A phenylalanine sits just before the closing Ala-Gly-Gly of our target, a MoaD/ThiS family protein from Actinomycetota. That tail, with the nearby strands and helix, formed the site for an antibody Fv.

Target: MITVRFFAAAADAAGTESLELDASGLESVGAVAEQLADRFGGELRRVIDRSSFLLNGERVETVHSIAPGDAIDVLPPFAGG

Starting binder: VH: QVQLQESGAELVRPGASVKLSCKASGYTSTDYYINWVKQRPGQGLEWIGNIYLGDGETNYNQKFKDKATLTVDKSSNTAYIQLSSPTSEDSAVYYCTRLDSVTSYWGQGTTLTVSA VL: DIQLTQSPALMSASPGEKVTMTCSASSSVMFAYWYQQKPRSSPKPWIYLTSRLYSGVPARFSGSGSGTSYSLTISSMEAEDAATYYCQQGMESPLTFGGGTKLELK

The two are predicted to dock like this:
């Protein structure tokens, strides 16, 4: 299980500020992001495609691996719109 | 290495059209926003707006909606700001910057002087 | 629009003194961002996500806060720290900056 937190426009698009995700079979931050985009549809996909990510509070690229108990923060761009 | 190179200082008369440029280098991607920030002499910083280099999507500070027009040339990785009907109140340093929640790169600034 | 009010507008400190300046938001923001600017130079990114230092920023700097109240602290003033510091929010469009705190060497 991993925790995903959504901020600002990402939270609006996801309809929640956080969720727990069964990430069995997902190997990277990017894989998690893609699954979330698939699950929540086009508006979250648009926002997530332009977002930055923290893994356990540290800035990471989407290729970064994940592990059980990890926390991912989805930080949208400043545009707000 | 990422660099934002802004165009050179401009001296214009009131009402003369002016267009400033910001060339991004050190990237092959266009998947980011270029922001424009105004700073009048001895004053603070005002956000004008931004533009997504990949598709030209714009967001404007409402204060500047009728003053500034943001455009991009994706093939040259260059963003532009055009200022309509400049007045002395438009005299400032204009910064282009790549900003998001974790990234901050700033150009060197372009000084615009509007004089009678 | 979210207004950011920085206090004090002007302050001075001797080498070795602890410096604290504040940034107050008109409504809750999630993170504060800080910039250092010296005369004739562009703003330099200093602190992001409230408390994280950009590369090259001396460890004597720290940031803290939440909600509507944020601060930048220098644990021990050095001559090179004399500059104007701006806070910024990115929670809502338009992006807004504080009016700045000018820090002078006493």

Every structure and outcome here reflects a model's prediction, and none was measured in a laboratory. Binder residues are marked VH or VL and numbered sequentially along each chain; unmarked residues belong to the target. Each design was built on the running best, initially the starting binder.

Design 1 changed VH Asp100 to Gln in CDR-H3, where the aspartate only grazed Ser52, Pro77 and Phe78. Assessed against the target, the variant showed a large loss in predicted affinity. The model could not place it with confidence, so there were no new contacts to read.

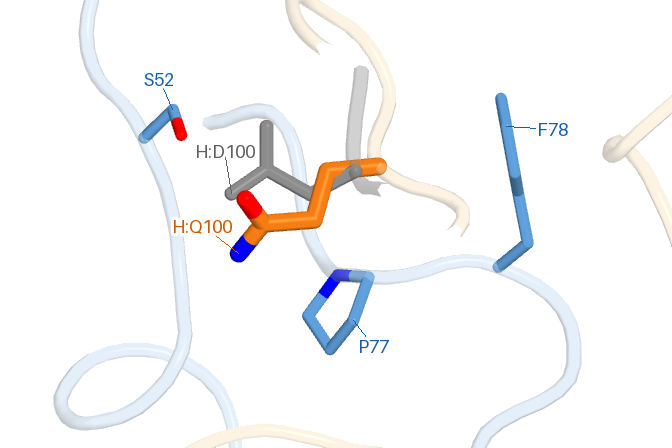
VH Asp100 to Gln near Ser52, Pro77 and Phe78, with the old side chain gray, the new one orange and target residues blue. Dashes in these pictures mark polar contacts in a single prediction; the discussion ignores those that don't recur across predictions.

Design 2 changed the same lightly touching VH Asp100 to Ala. In the model, this left the binder far worse at binding, again without a reliable placement. Such faint contacts do not explain two large losses; perhaps the aspartate supported the shape of its loop.

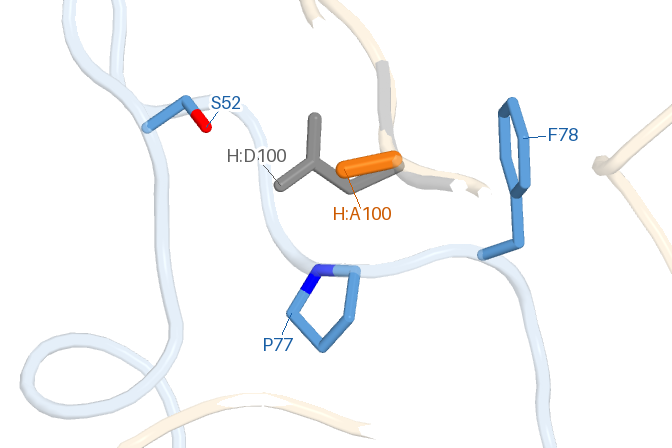
VH Asp100 to Ala near Ser52, Pro77 and Phe78.

Design 3 changed VL Met91 to Phe in CDR-L3, where the methionine had no consistent target contact. The swap gave a stronger predicted binder, which became the running best. The ring rested against Ala8, Pro76 and Phe78, probably filling a nonpolar hollow. VL Gly90 gained a backbone-to-backbone hydrogen bond with Ala79 and VH Asn59 reached Gly80, although VH Ser101 lost its hydrogen bond to the Pro76 backbone.

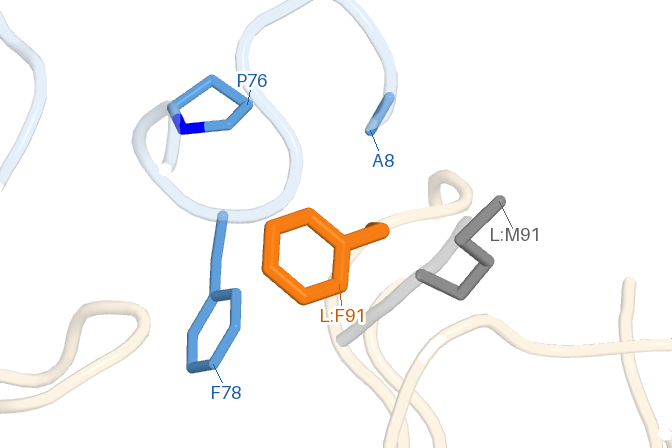
VL Met91 to Phe beside Ala8, Pro76 and Phe78.

Design 4 combined VH Asp55 to Ser in CDR-H2 with VH Ser101 to Gly and VH Val102 to Ile in CDR-H3. The aspartate had formed a salt bridge with Arg50, the serine had touched Leu75 and Phe78, and the valine Ser52 and Arg59. Judged against the running best, the modelled hold was far looser. The new serine merely brushed Arg50 and the glycine Phe78, while the isoleucine met Leu54, Arg59 and Leu75. Contacts with Ala79 and Gly80 disappeared elsewhere. The lost salt bridge and a floppier loop were plausible causes, but no change was isolated.

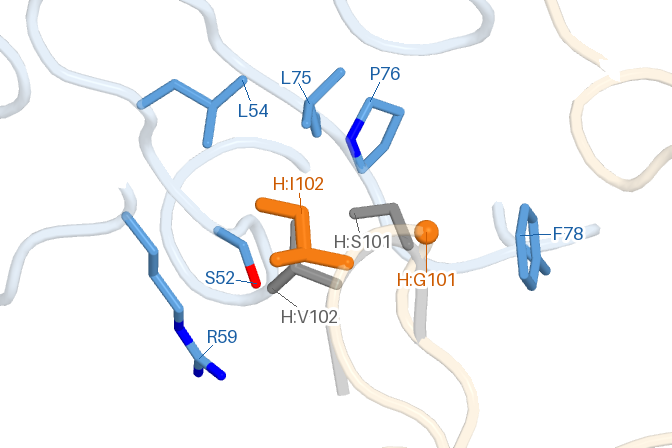
VH Val102 to Ile and VH Ser101 to Gly, with Ser52, Leu54, Arg59, Leu75, Pro76 and Phe78.

Design 5 changed VH Leu99, a CDR-H3 neighbour of Phe78, to Phe. The model reported impaired binding. The new ring still met Phe78, but framework residue VH Trp47 lost contact with Ala79, suggesting that the extra bulk nudged the target's tail.

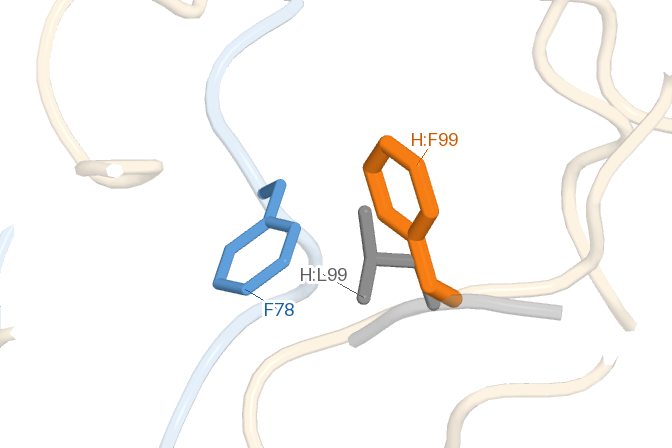
VH Leu99 to Phe beside Phe78.

Design 6 changed VL Leu95 to Pro in CDR-L3, where leucine lay against Phe78 and Ala79. The prediction classed it as roughly affinity-neutral, and it was not kept. Proline retained only Ala79. VH Asn50 and VH Asn59 gained hydrogen bonds to the tail's backbone, perhaps offsetting the loss of the VL Gly90 bond and of contacts with Leu75 and Gly80.

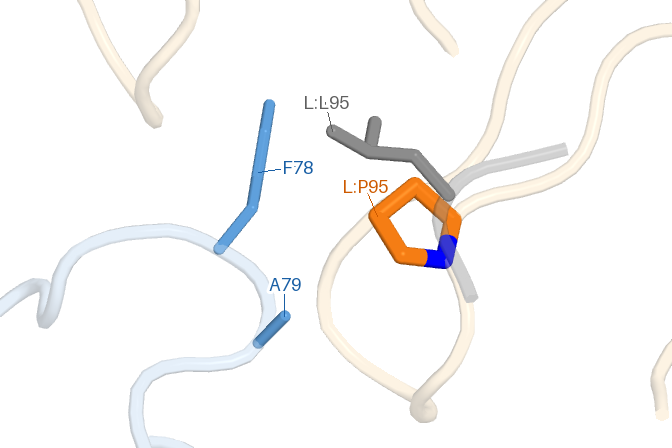
VL Leu95 to Pro beside Phe78 and Ala79.

Design 7 changed VH Val102, which touched Ser52 and Arg59, to Gln. Against the target, it showed a large drop in computed affinity. Glutamine kept only the Arg59 contact, and a new hydrogen bond from VH Asn50 to the Phe78 backbone did not compensate. Compact valine probably fitted better than a long, polar side chain.

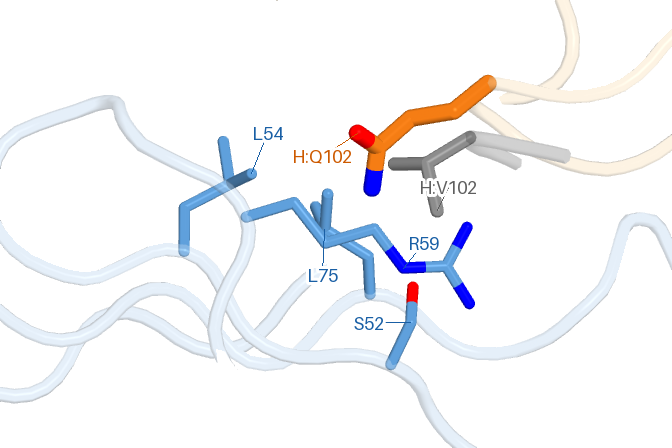
VH Val102 to Gln with Ser52, Leu54, Arg59 and Leu75.

Design 8 changed VL Phe91 to Val, removing the ring that met Ala8, Pro76 and Phe78. In the model, the variant appeared worse at binding. Valine scarcely reached Ala8 and the VL Gly90 bond vanished, though VH Asp100 and VH Ser101 gained hydrogen bonds to Ser52 and the Pro76 backbone, respectively. Being nonpolar was apparently insufficient without the ring's size and shape.

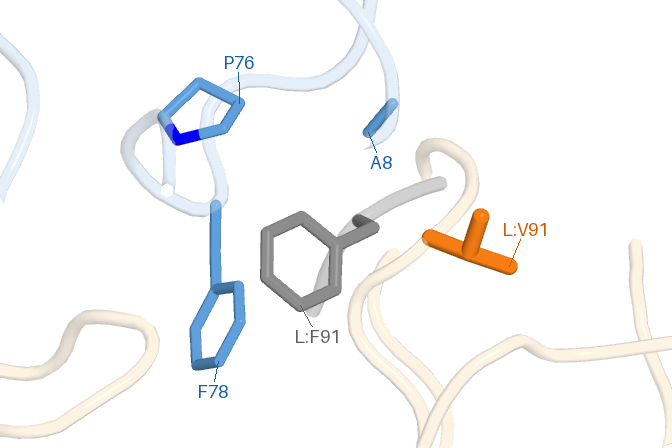
VL Phe91 to Val beside Ala8, Pro76 and Phe78.

Design 9 combined VH Asp55 to Asn, VH Asp100 to Ala and VL Phe91 to Trp. The first position had paired with Arg50, the second had grazed Ser52 and Phe78, and the third had met Ala8, Pro76 and Phe78. With these swaps, the predicted binder ended up weaker. It also sat differently: the asparagine had no steady partner, the alanine's backbone bonded to that of Gly81, and the tryptophan lay against Val47, Arg50 and Pro77, with a backbone hydrogen bond to Phe78. With three changes and a new pose, no single cause could be assigned.

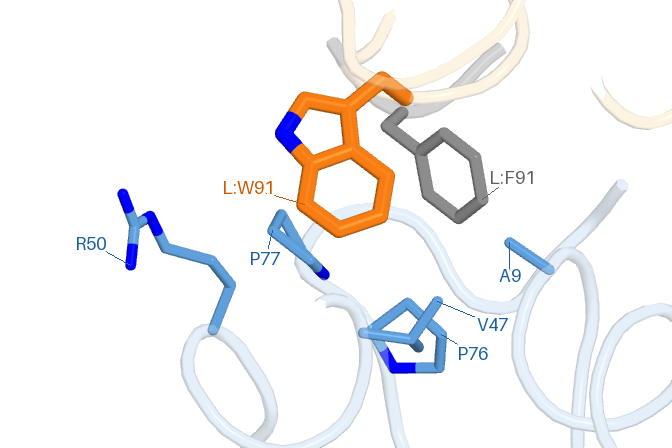
VL Phe91 to Trp, with the old binder laid onto the new pose, near Ala9, Val47, Arg50, Pro76 and Pro77.

Design 10 changed VH Ser101, then touching Leu75 and Phe78, to Ala. The model returned improved binding, making this the running best. Alanine kept only Leu75, so added contacts did not explain the gain. The serine had already lost its hydrogen bond to Pro76, and removing a hydroxyl may have spared the cost of burying an unpaired polar group.

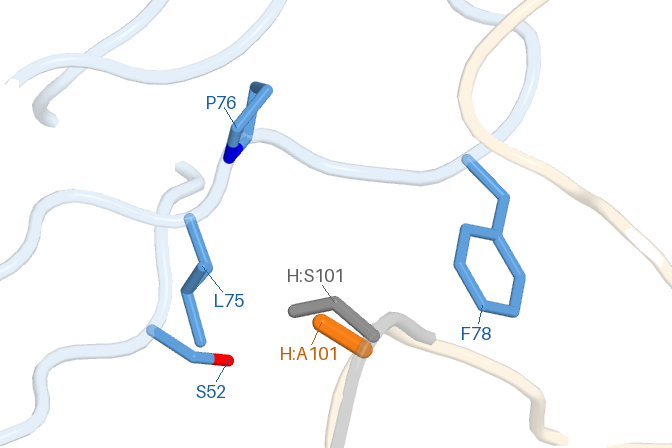
VH Ser101 to Ala with Ser52, Leu75, Pro76 and Phe78.

Design 11 repeated VH Leu99 to Phe on this new background, where leucine still touched Phe78. The prediction was again affinity-reducing. The ring kept that contact, but this time VH Asn59 lost Gly80. On both backgrounds a tail contact gave way, consistent with crowding.

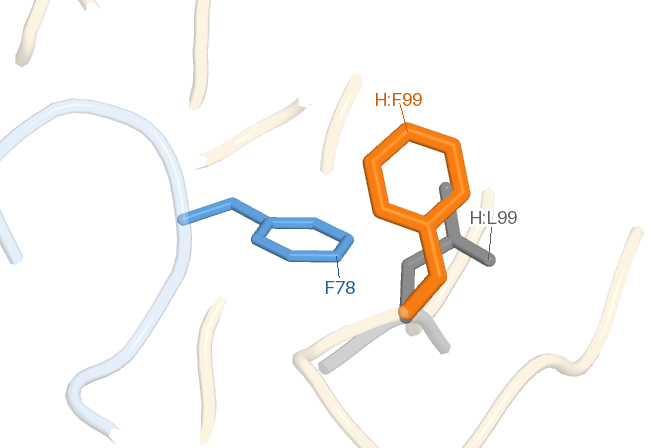
VH Leu99 to Phe next to Phe78.

Design 12 revisited VL Leu95 to Pro, replacing the leucine against Phe78 and Ala79. Predicted affinity showed little change, and the running best stood. Proline held Ala79 alone, while the VL Gly90 bond and the VH Asn59 contact with Gly80 were lost. The contacts did not reveal why this cost so little.

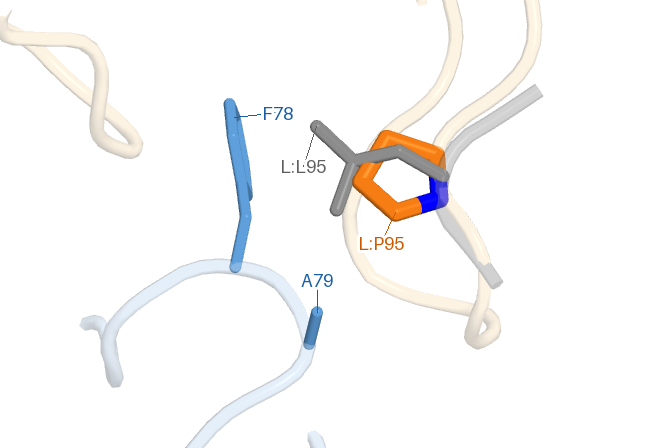
VL Leu95 to Pro next to Phe78 and Ala79.

Design 13 changed VH Asn59, the CDR-H2 residue against Gly80, to Gln. In the model, binding appeared no better or worse, so asparagine stayed. The longer amide formed a hydrogen bond to the Gly81 backbone, seemingly an even trade at the tip of the tail.

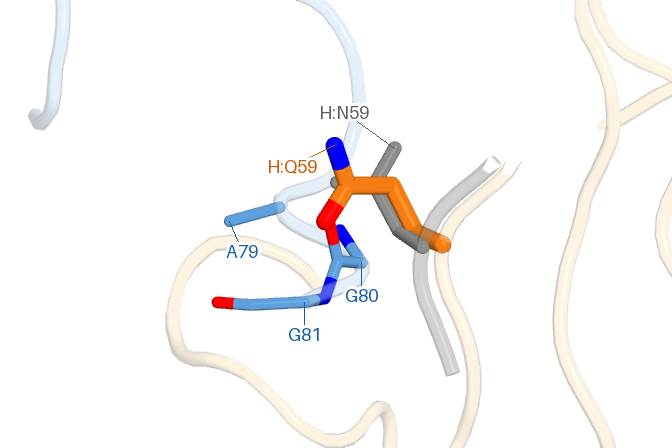
VH Asn59 to Gln near Ala79, Gly80 and Gly81.

Design 14 changed VH Ala101, which rested on Leu75, to Tyr. The swap produced a far weaker predicted binder. Tyrosine reached Leu75, Pro76 and Phe78, and VL Arg52 settled against Gly57. However, VH Tyr33 lost its packing against Arg50, VL Phe91 lost Ala8, and the VL Gly90 bond broke. The large ring probably made its own contacts by displacing others.

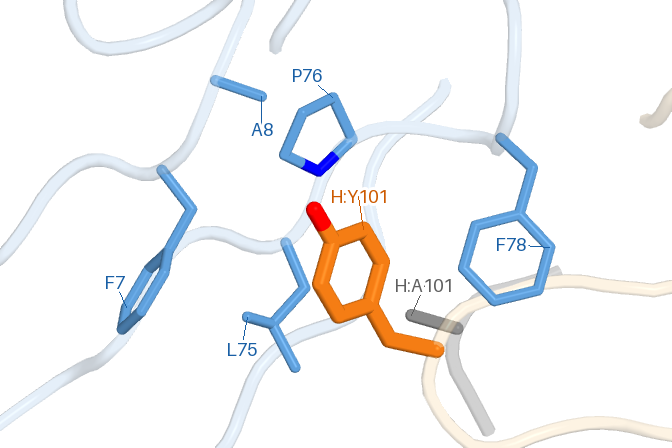
VH Ala101 to Tyr with Phe7, Ala8, Leu75, Pro76 and Phe78.

Design 15 changed VL Ser93, a CDR-L3 contact of Ala79, to Pro. Compared with the running best, the computed hold was about as firm, and the change was not kept. Proline touched Ala79 too, suggesting that the hydroxyl contributed little.

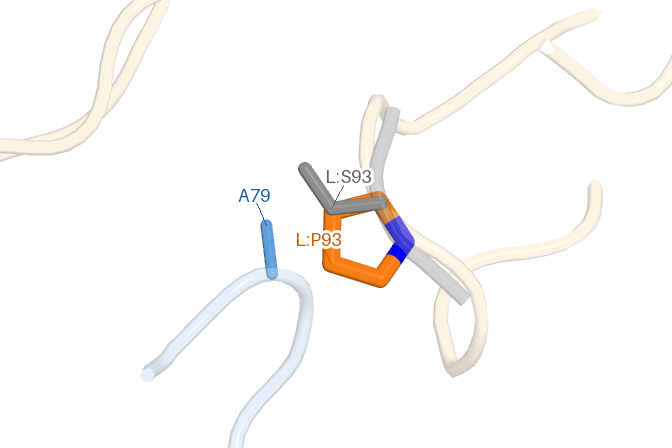
VL Ser93 to Pro beside Ala79.

Design 16 changed VL Leu95 to Ala, shortening the side chain that met Phe78 and Ala79. The model reported essentially unaltered binding, and leucine stayed. Alanine only skimmed Ala79, while VH Thr103 gained a hydrogen bond to Arg59. Together with the proline designs, this suggested that the leucine's contact with Phe78 was dispensable.

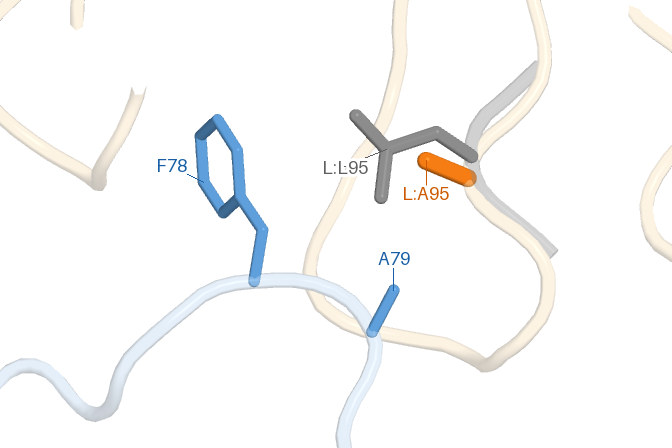
VL Leu95 to Ala beside Phe78 and Ala79.

Design 17 combined VH Ser29 to Phe in CDR-H1, VH Leu53 to Pro in CDR-H2 and VL Arg52 to Lys in CDR-L2. Only the arginine had a steady target contact, a hydrogen bond to the Gly57 backbone. The prediction classed the set as affinity-enhancing, and it became the running best. Lysine kept that bond, and neither new VH residue engaged the target consistently, so contacts did not explain the gain. Steadier loops were one possibility, but no single change could be credited.

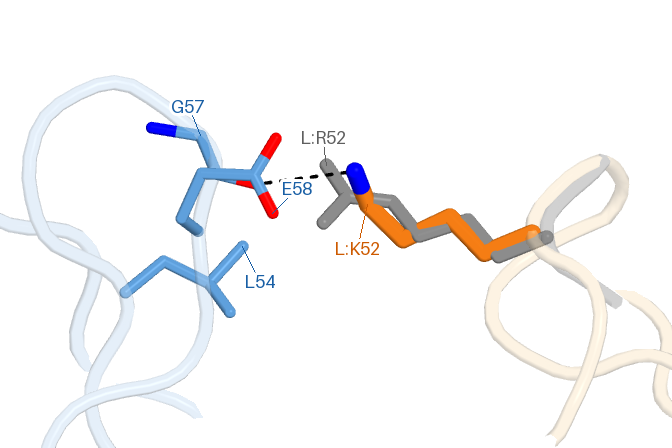
VL Arg52 to Lys near Leu54, Gly57 and Glu58.

Design 17 was the overall best, with a confidently modelled interface and far better predicted binding than the start. It carried VL Met91 to Phe and VH Ser101 to Ala along with its own three changes.

Final binder: VH: QVQLQESGAELVRPGASVKLSCKASGYTFTDYYINWVKQRPGQGLEWIGNIYPGDGETNYNQKFKDKATLTVDKSSNTAYIQLSSPTSEDSAVYYCTRLDAVTSYWGQGTTLTVSA VL: DIQLTQSPALMSASPGEKVTMTCSASSSVMFAYWYQQKPRSSPKPWIYLTSKLYSGVPARFSGSGSGTSYSLTISSMEAEDAATYYCQQGFESPLTFGGGTKLELK

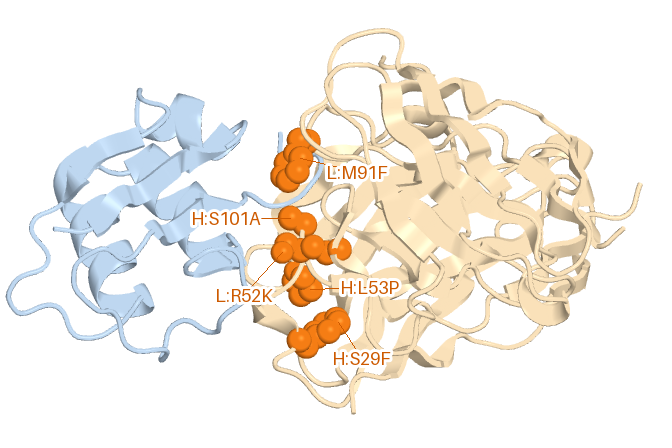
The final complex, with the target pale blue, the binder pale orange and side chains that differ from the start as orange spheres.

What did this target want? The predictions favored a nonpolar cradle for Phe78, built from VH Leu99, VL Tyr33 and VL Phe91. At VL position 91, phenylalanine also reached Ala8 and Pro76, and it outperformed methionine and valine. Nearby, they favored compact nonpolar side chains: VH Ala101 against Leu75, and VH Val102 against Ser52 and Arg59. VL Met30, VL Phe31 and VL Leu49 covered Phe7, Leu54 and Leu75, though these binder positions were never varied.

At the helix, the best model met positive charge with acids. VH Asp55 and VH Glu57 paired with Arg50, the glutamate also reached Arg46, and VH Tyr33 and VH Tyr52 lay against Arg50; none was tested alone. VL Lys52 supplied a hydrogen bond to the Gly57 backbone.

The predictions also favored keeping VH Asp100 despite its faint contacts, and avoiding aromatic bulk at VH positions 99 and 101 and glutamine at VH position 102. VL positions 93 and 95 and VH position 59 tolerated the changes tried, without a predicted gain.